Scientist: The target is a DUF7709 domain-containing protein, with this sequence: MNTQNNLAAINQKILADGESLPLVQLKDGSKVQTGTVATMLRNIDLYNSGERGDIEQQLEAAIPTVAKVGLFDLFPPEEWIAGSNQGRRLVGTLAAQYLAFK

The starting design is a 75-residue minibinder: DLLTEEITILGYRFVAREYDRKSYTFVAEMYDKNGKLLKRTEGTFKGLATPEQLQKAVIIIAEIALYEYYKALNQ

In silico complex, binder last:
Amino acid sequence: MNTQNNLAAINQKILADGESLPLVQLKDGSKVQTGTVATMLRNIDLYNSGERGDIEQQLEAAIPTVAKVGLFDLFPPEEWIAGSNQGRRLVGTLAAQYLAFK
Amino acid sequence: DLLTEEITILGYRFVAREYDRKSYTFVAEMYDKNGKLLKRTEGTFKGLATPEQLQKAVIIIAEIALYEYYKALNQ
């Protein structure tokens, strides 16, 4: 399953009927599908509740997109890793690995 | 002089504005369609934000606020 289709399906799960999250053009001309951060937060909650497998894959798949929008510029991975929230620690670890090899 | 960025998503208005350039702080607010303030938060950049960085911040904060709002509605 490709990452873009997976993220779109996840974004639909947090919206009311008939709602959709917009594609937003950044000032540099690039485009970002909104909803990836919100979906990642939901998946962190599911991870913390004990869900594994698909949730871990979805969290990892989101990292490039949320990094592009500046999530880890605003909230550095070290802050996610330093806390006690297991899902946030996983995300912070994946983000640190992604940014190191990018 | 102080940067302000905003975005409207699903009828909610999200505003991020610089609060103090010396401490690199900004304030982010969420308003409903009638102009009622639903949420206010503060954040800090590592240095002076560019307009692009503040735009990215308001989008990020909007997604967080939307998630928390819909999560509360579904509980």
């Amino acid at each position: 399953m490709n990452t873009q289709n997976n993220l779109a399906a996840i974004n639909q799960k947090i919206l009311a009927d008939g709602e959709s999250l917009p594609l937003v053009q950044l000032k540099d001309g690039s485009k970002v599908q909104t909803g990836t951060v919100a979906t990642m937060l939901r998946n962190i909650d599911l991870y913390n509740s004990g869900e594994r497998g698909d949730i871990e894959q979805q969290l990892e798949a989101a990292i490039p997109t949320v990094a592009k929008v500046g999530l880890f510029d605003l909230f550095p991975p070290e802050e996610w890793i330093a806390g006690s929230n297991q899902g946030r620690r996983l995300v912070g670890t994946l983000a640190a690995q992604y940014l190191a090899f990018k | 002089d102080l940067l302000t960025e905003e975005i409207t998503i699903l009828g909610y208005r999200f505003v991020a504005r610089e609060y103090d350039r010396k401490s690199y702080t900004f304030v982010a607010e969420m308003y409903d369609k009638n102009g009622k303030l639903l949420k206010r938060t503060e954040g800090t950049f590592k240095g002076l934000a560019t307009p692009e960085q503040l735009q990215k911040a308001v989008i990020i904060i909007a997604e967080i606020a939307l998630y928390e709002y819909y999560k509360a509605l579904n509980q």

What does the site look like?

Colleague: The structures and outcomes we discuss are all computed, not measured. The binder's helix lies across a hydrophobic surface that includes the target's Leu41, Val69, Leu71 and Leu74, and it hydrogen-bonds to the target backbone from Gly35 to Ala38. The binder's first strand and adjoining loop meet the target's Leu21, Pro22 and Val24. Salt bridges reach the target's Lys27 and Asp45.

Scientist: Each step changes the best design so far. What about tryptophan in place of Ile9, which touches the target's Pro22, with isoleucine in place of Lys56, which touches its Leu26 and Val69?

Colleague: Predicted affinity decreases sharply, and no reliable binding arrangement emerges. The bulky indole or the branched isoleucine may fit poorly, but the pair cannot be separated.

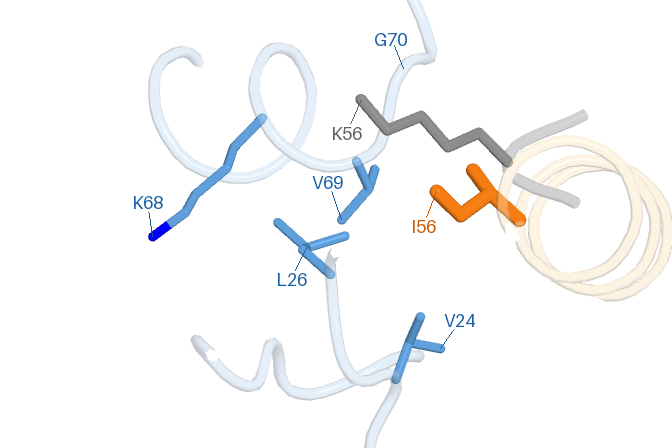
Isoleucine in place of Lys56 near the target's Leu26 and Val69, with the old side chain gray, the new one orange and target residues blue. Here and below, any dashes link polar atoms that lie close in one sampled model; the description keeps to bonds found in a majority of the models.

Scientist: And tyrosine in place of Thr44, with glutamate in place of Gln55? Thr44 grazes the target's Leu74, while Gln55 rests against its Leu26 and Lys27 and hydrogen-bonds to the Lys27 backbone.

Colleague: The design ranks about the same, so neither is kept. Tyr44 hydrogen-bonds to the target's Glu79, and Glu55 preserves glutamine's contacts, probably through its similar shape. The binder's Pro51 loses contact with the target's Lys27.

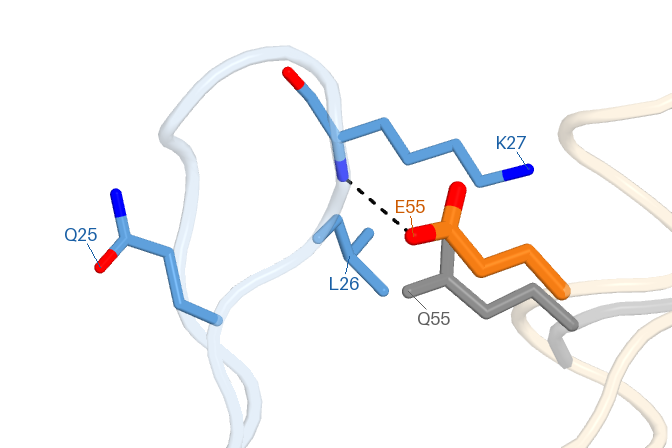
Glutamate in place of Gln55, beside the target's Gln25, Leu26 and Lys27.

Scientist: The binder's Glu63 makes those backbone bonds to the target's Gly35 through Ala38 and touches its Thr34, Gly35 and Val37. What does aspartate in place of Glu63 do?

Colleague: Predicted affinity is essentially unchanged, and glutamate stays. Aspartate retains the backbone bonds, with packing shifting from the target's Thr34 to Ala38, while the binder's Ile64 leaves the target's Leu41. A shorter carboxylate apparently still reaches.

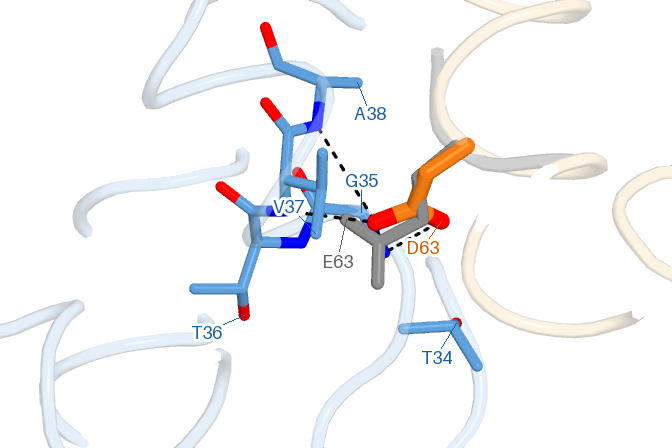
Aspartate in place of Glu63, with the target's Thr34 through Ala38.

Scientist: At that same backbone site, how about lysine in place of Glu63, plus tyrosine in place of Thr44 by the target's Leu74?

Colleague: That ranks far worse, with no dependable complex. Backbone amides that donate hydrogen bonds to a carboxylate should suit lysine poorly. Tyr44 is tolerated in its earlier pairing, so I suspect lysine, though it isn't isolated.

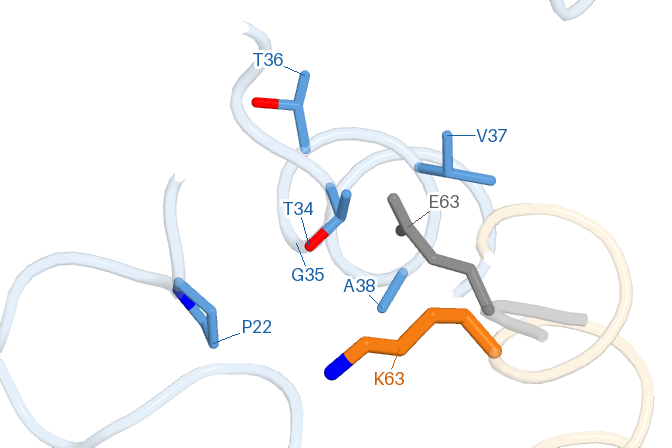
Lysine in place of Glu63, near the target's Pro22 and Thr34 through Ala38.

Scientist: What about glutamine in place of Lys71, the salt-bridge partner of the target's Asp45?

Colleague: It is comparable by the score and isn't adopted. Gln71 only brushes that aspartate, suggesting the bridge contributes little, perhaps because water competes for the charges.

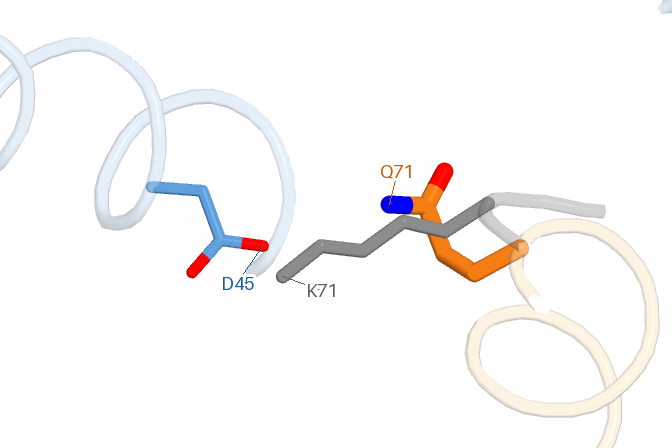
Glutamine in place of Lys71, beside the target's Asp45.

Scientist: And valine in place of Tyr67? The tyrosine lies against the target's Ala38, Leu41 and Arg42 and hydrogen-bonds to its Asp45.

Colleague: The change is predicted to impair binding. Valine reaches only the target's Ala38. It seems too short to cover this helical surface, and it has no hydroxyl for the hydrogen bond.

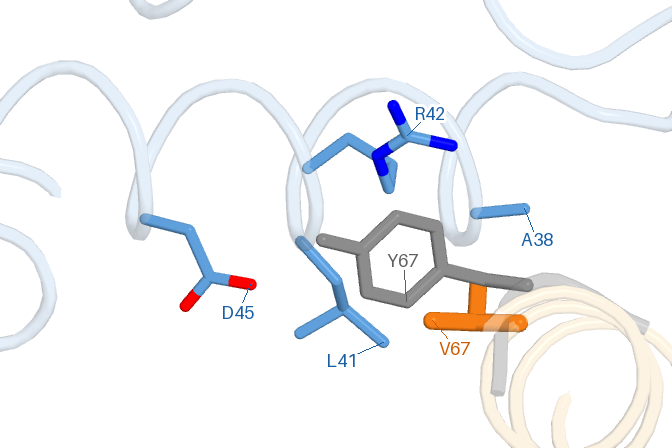
Valine in place of Tyr67, with the target's Ala38, Leu41, Arg42 and Asp45.

Scientist: Consider valine in place of Gln55 with isoleucine in place of Lys56. Between them, the originals touch the target's Leu26, Lys27 and Val69.

Colleague: The pair is far inferior by the score, and the binder's placement becomes uncertain. Valine cannot make glutamine's side-chain hydrogen bond, and adjacent beta-branched residues may destabilize the helix. Ile56 appears in both this and the first step, but never alone.

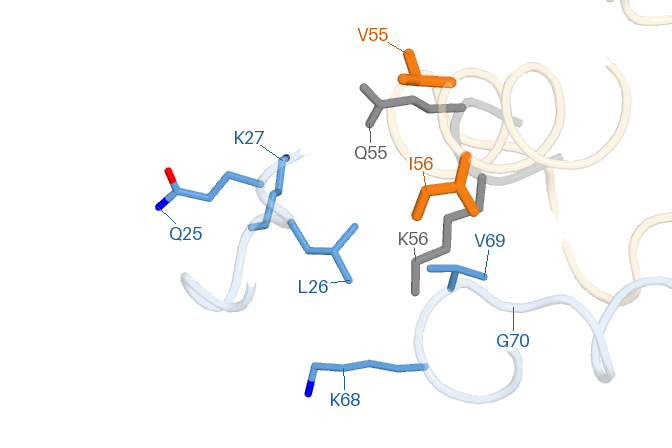
Valine in place of Gln55 and isoleucine in place of Lys56, near the target's Leu26, Lys27 and Val69.

Scientist: What of proline in place of Leu10, which contacts the target's Leu21, with lysine in place of Glu52, which skims its Lys27?

Colleague: There is a large decrease in predicted affinity, with no trustworthy structure to inspect. Proline might distort the binder's loop, or Lys52 might repel the target's Lys27.

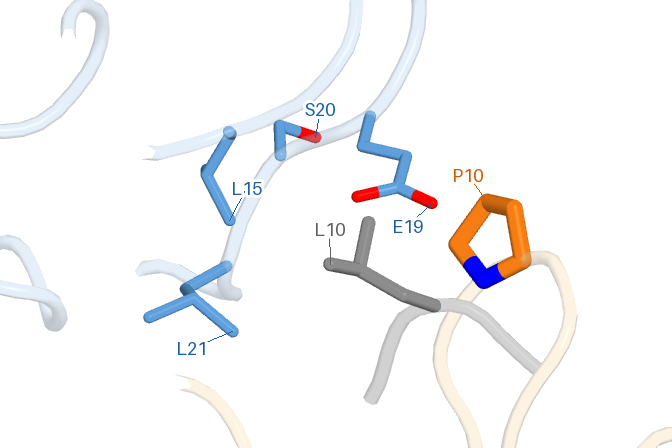
Proline in place of Leu10, near the target's Leu15, Glu19, Ser20 and Leu21.

Scientist: Take leucine in place of Glu5 and arginine in place of Glu63. Glu5 forms a salt bridge with the target's Lys27, and Glu63 holds its Gly35 to Ala38 backbone.

Colleague: Together they are predicted to impair binding severely, leaving no well-defined complex. As with lysine, a positive charge at binder position 63 probably mismatches the amides, although losing the salt bridge could also contribute.

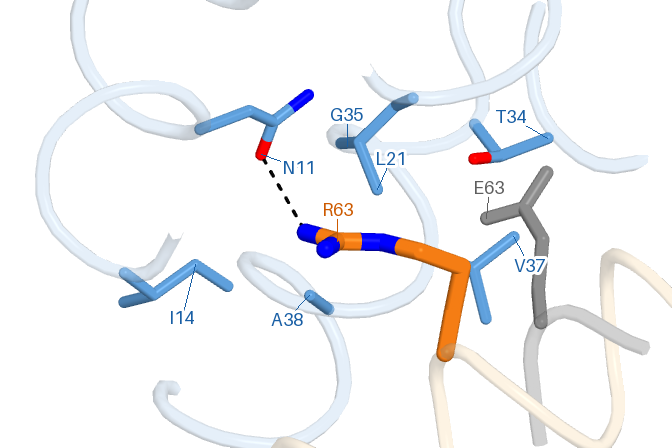
Arginine in place of Glu63, with target residues including Thr34, Gly35, Val37 and Ala38.

Scientist: How about alanine in place of Lys56 and phenylalanine in place of Ala57? Lys56 meets the target's Leu26 and Val69, and Ala57 hardly reaches its Leu74.

Colleague: The ranking is about level, so the starting design remains. Ala56 touches the target's Gly70 and Leu74. The binder's Phe57 and Leu48 also meet that leucine, and its Phe45 gains the target's Phe75. However, the binder's Ile60 loses the target's Gly70 and Leu74, so gains and losses may cancel.

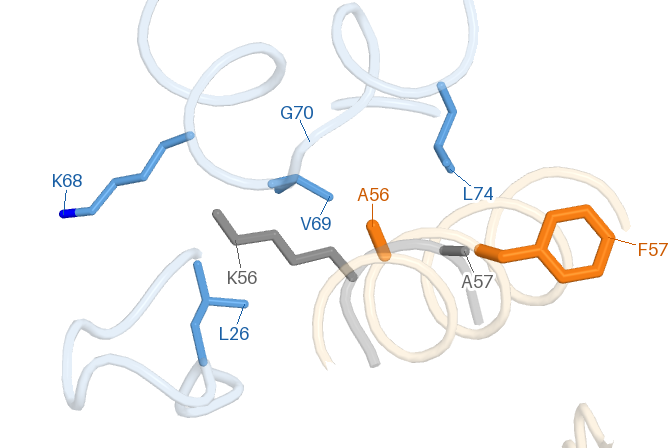
Alanine in place of Lys56 and phenylalanine in place of Ala57, near the target's Leu26, Val69, Gly70 and Leu74.

Scientist: What happens with leucine in place of Glu5 alone, at the bridge to the target's Lys27?

Colleague: Predicted affinity decreases. Leu5 finds no lasting partner, and the binder's Ile7, Pro51 and Gln55 lose packing against the target's Val24, Lys27 and Leu26, respectively. This salt bridge may hold the surrounding edge in position.

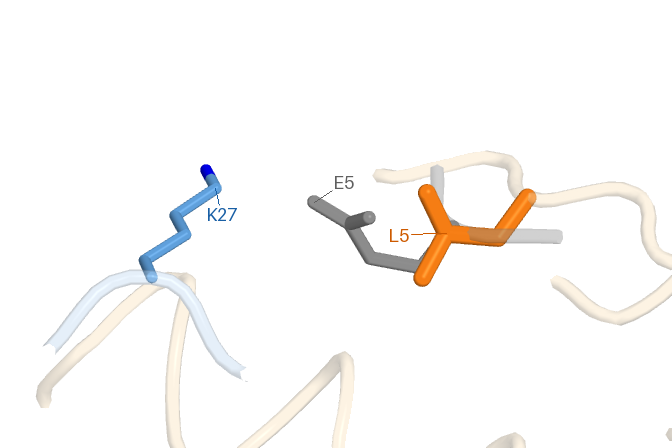
Leucine in place of Glu5, beside the target's Lys27.

Scientist: And aspartate in place of Ser23, a loop residue with no stable target contact?

Colleague: It ranks much the same and is not retained. Aspartate makes no regular contact either, which likely explains the indifference.

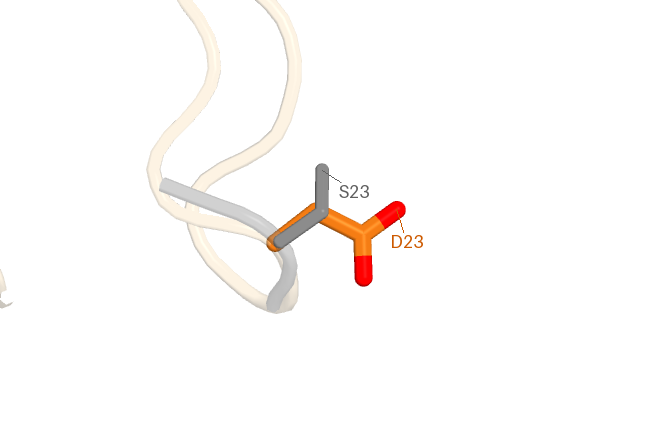
Aspartate in place of Ser23, with no target residue close enough to draw.

Scientist: What about asparagine in place of Asp20 with aspartate in place of Tyr70? Asp20 has no consistent target partner, while Tyr70 hydrogen-bonds to the target's Glu19.

Colleague: Predicted affinity increases, and both changes enter the best design so far. Neither new residue holds a steady contact, and the binder's Ile7, Ile9 and Ile64 lose packing against the target's Val24, Pro22 and Leu41. The contacts don't explain the gain, and this step cannot assign it to either change.

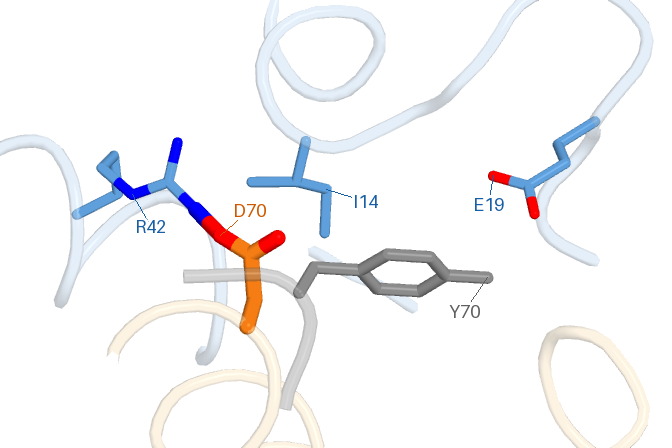
Aspartate in place of Tyr70, near the target's Ile14, Glu19 and Arg42.

Scientist: On that design, how does arginine in place of Tyr69 fare? The tyrosine has no persistent target contact.

Colleague: It is predicted to improve binding greatly and is carried forward. Arg69 forms a salt bridge with the target's Glu19 and hydrogen-bonds to its Ile14 backbone. A long, positive side chain seems to suit these partners. The binder's Ile7, Ile9 and Ile59 also gain packing against the target's Val24, Thr34 and Val69, although some contacts lapse, including the binder's Lys71 bridge.

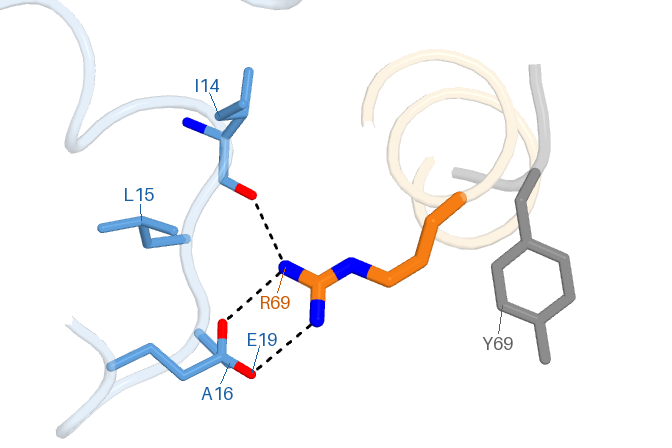
Arginine in place of Tyr69, with the target's Ile14, Leu15, Ala16 and Glu19.

Scientist: With Arg69 present, what about aspartate in place of Glu63, which still bonds to the target backbone from Gly35 to Ala38?

Colleague: The two are about equal by the score, so Glu63 remains. Aspartate again keeps the backbone bonds, suggesting the carboxylate matters more than its reach. The binder's Ile9 regains the target's Pro22, while the binder's Leu10 and Ile59 lose the target's Leu15 and Val69.

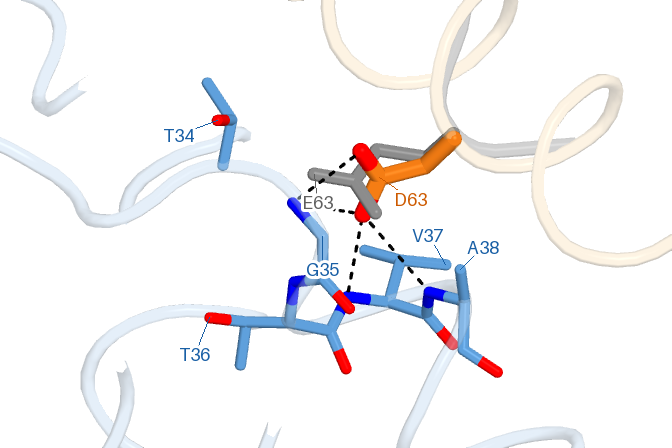
Aspartate in place of Glu63, beside the target's Thr34 through Ala38.

Scientist: And phenylalanine in place of Leu10, which now nestles against the target's Leu15, Glu19 and Leu21?

Colleague: That ranks far worse than the best design so far. Phenylalanine touches the same residues, so the contacts offer no explanation. Its larger, rigid ring may fit the loop less comfortably.

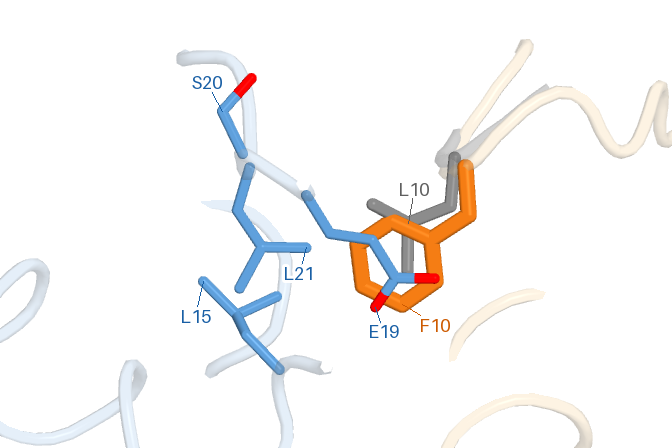
Phenylalanine in place of Leu10, with the target's Leu15, Glu19, Ser20 and Leu21.

Scientist: What about tyrosine in place of Asp70? In the best design so far, the aspartate touches the target's Ile14 and Arg42 and forms a salt bridge with the latter.

Colleague: This reversal is inferior by the score, so aspartate stays. Tyrosine touches both residues but exchanges the salt bridge for a hydrogen bond. The binder's Lys71 bridge returns, yet its Arg69 loses the bond to the target's Ile14, and its Leu10 and Ile59 lose some packing. Asp70 therefore appears useful in this setting, perhaps by complementing the target's Arg42 and helping position its own neighbor.

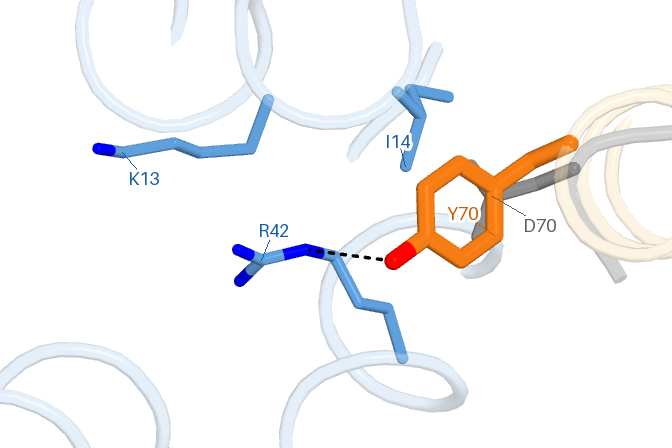
Tyrosine in place of Asp70, near the target's Lys13, Ile14 and Arg42.

Scientist: Which design is best overall?

Colleague: The one with asparagine in place of Asp20, arginine in place of Tyr69 and aspartate in place of Tyr70. It ranks far better than the start and has a confidently predicted interface. Its sequence is: DLLTEEITILGYRFVAREYNRKSYTFVAEMYDKNGKLLKRTEGTFKGLATPEQLQKAVIIIAEIALYERDKALNQ

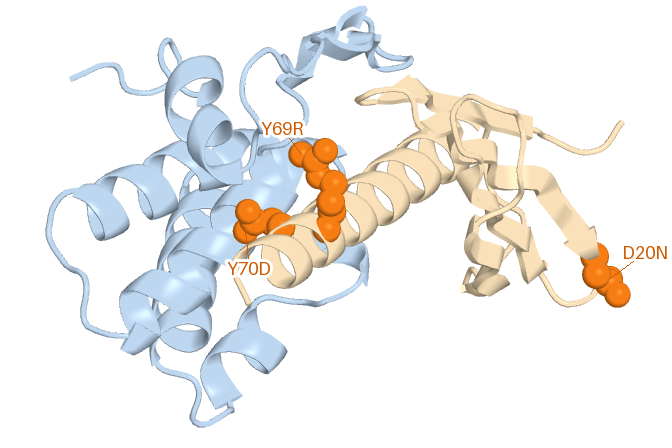
The whole final complex, with the target pale blue, the binder pale orange and side chains that differ from the start as orange spheres.

Scientist: So what does this target want from a binder?

Colleague: The predictions favor a carboxylate at binder position 63, either glutamate or aspartate, facing the target backbone from Gly35 to Ala38. Around it they favor complementary charges: Glu5 for the target's Lys27, Arg69 for its Glu19 and Ile14 backbone, and Asp70 for its Arg42. The binder's Lys71 bridge seems dispensable, and its Asn20 has no demonstrated role of its own.

For packing, they prefer tyrosine to valine at binder position 67, and leucine to phenylalanine at position 10. The binder's Ile7, Ile9, Ile59 and Ile60 supply further hydrophobic contact, though their separate contributions are untested, and its Gln55 bonds to the target backbone.

They argue against removing the binder's Glu5 charge. More tentatively, since these changes come only in pairs, they disfavor a positive residue at binder position 63, proline at 10, tryptophan at 9, lysine at 52, and beta-branched residues at 55 and 56.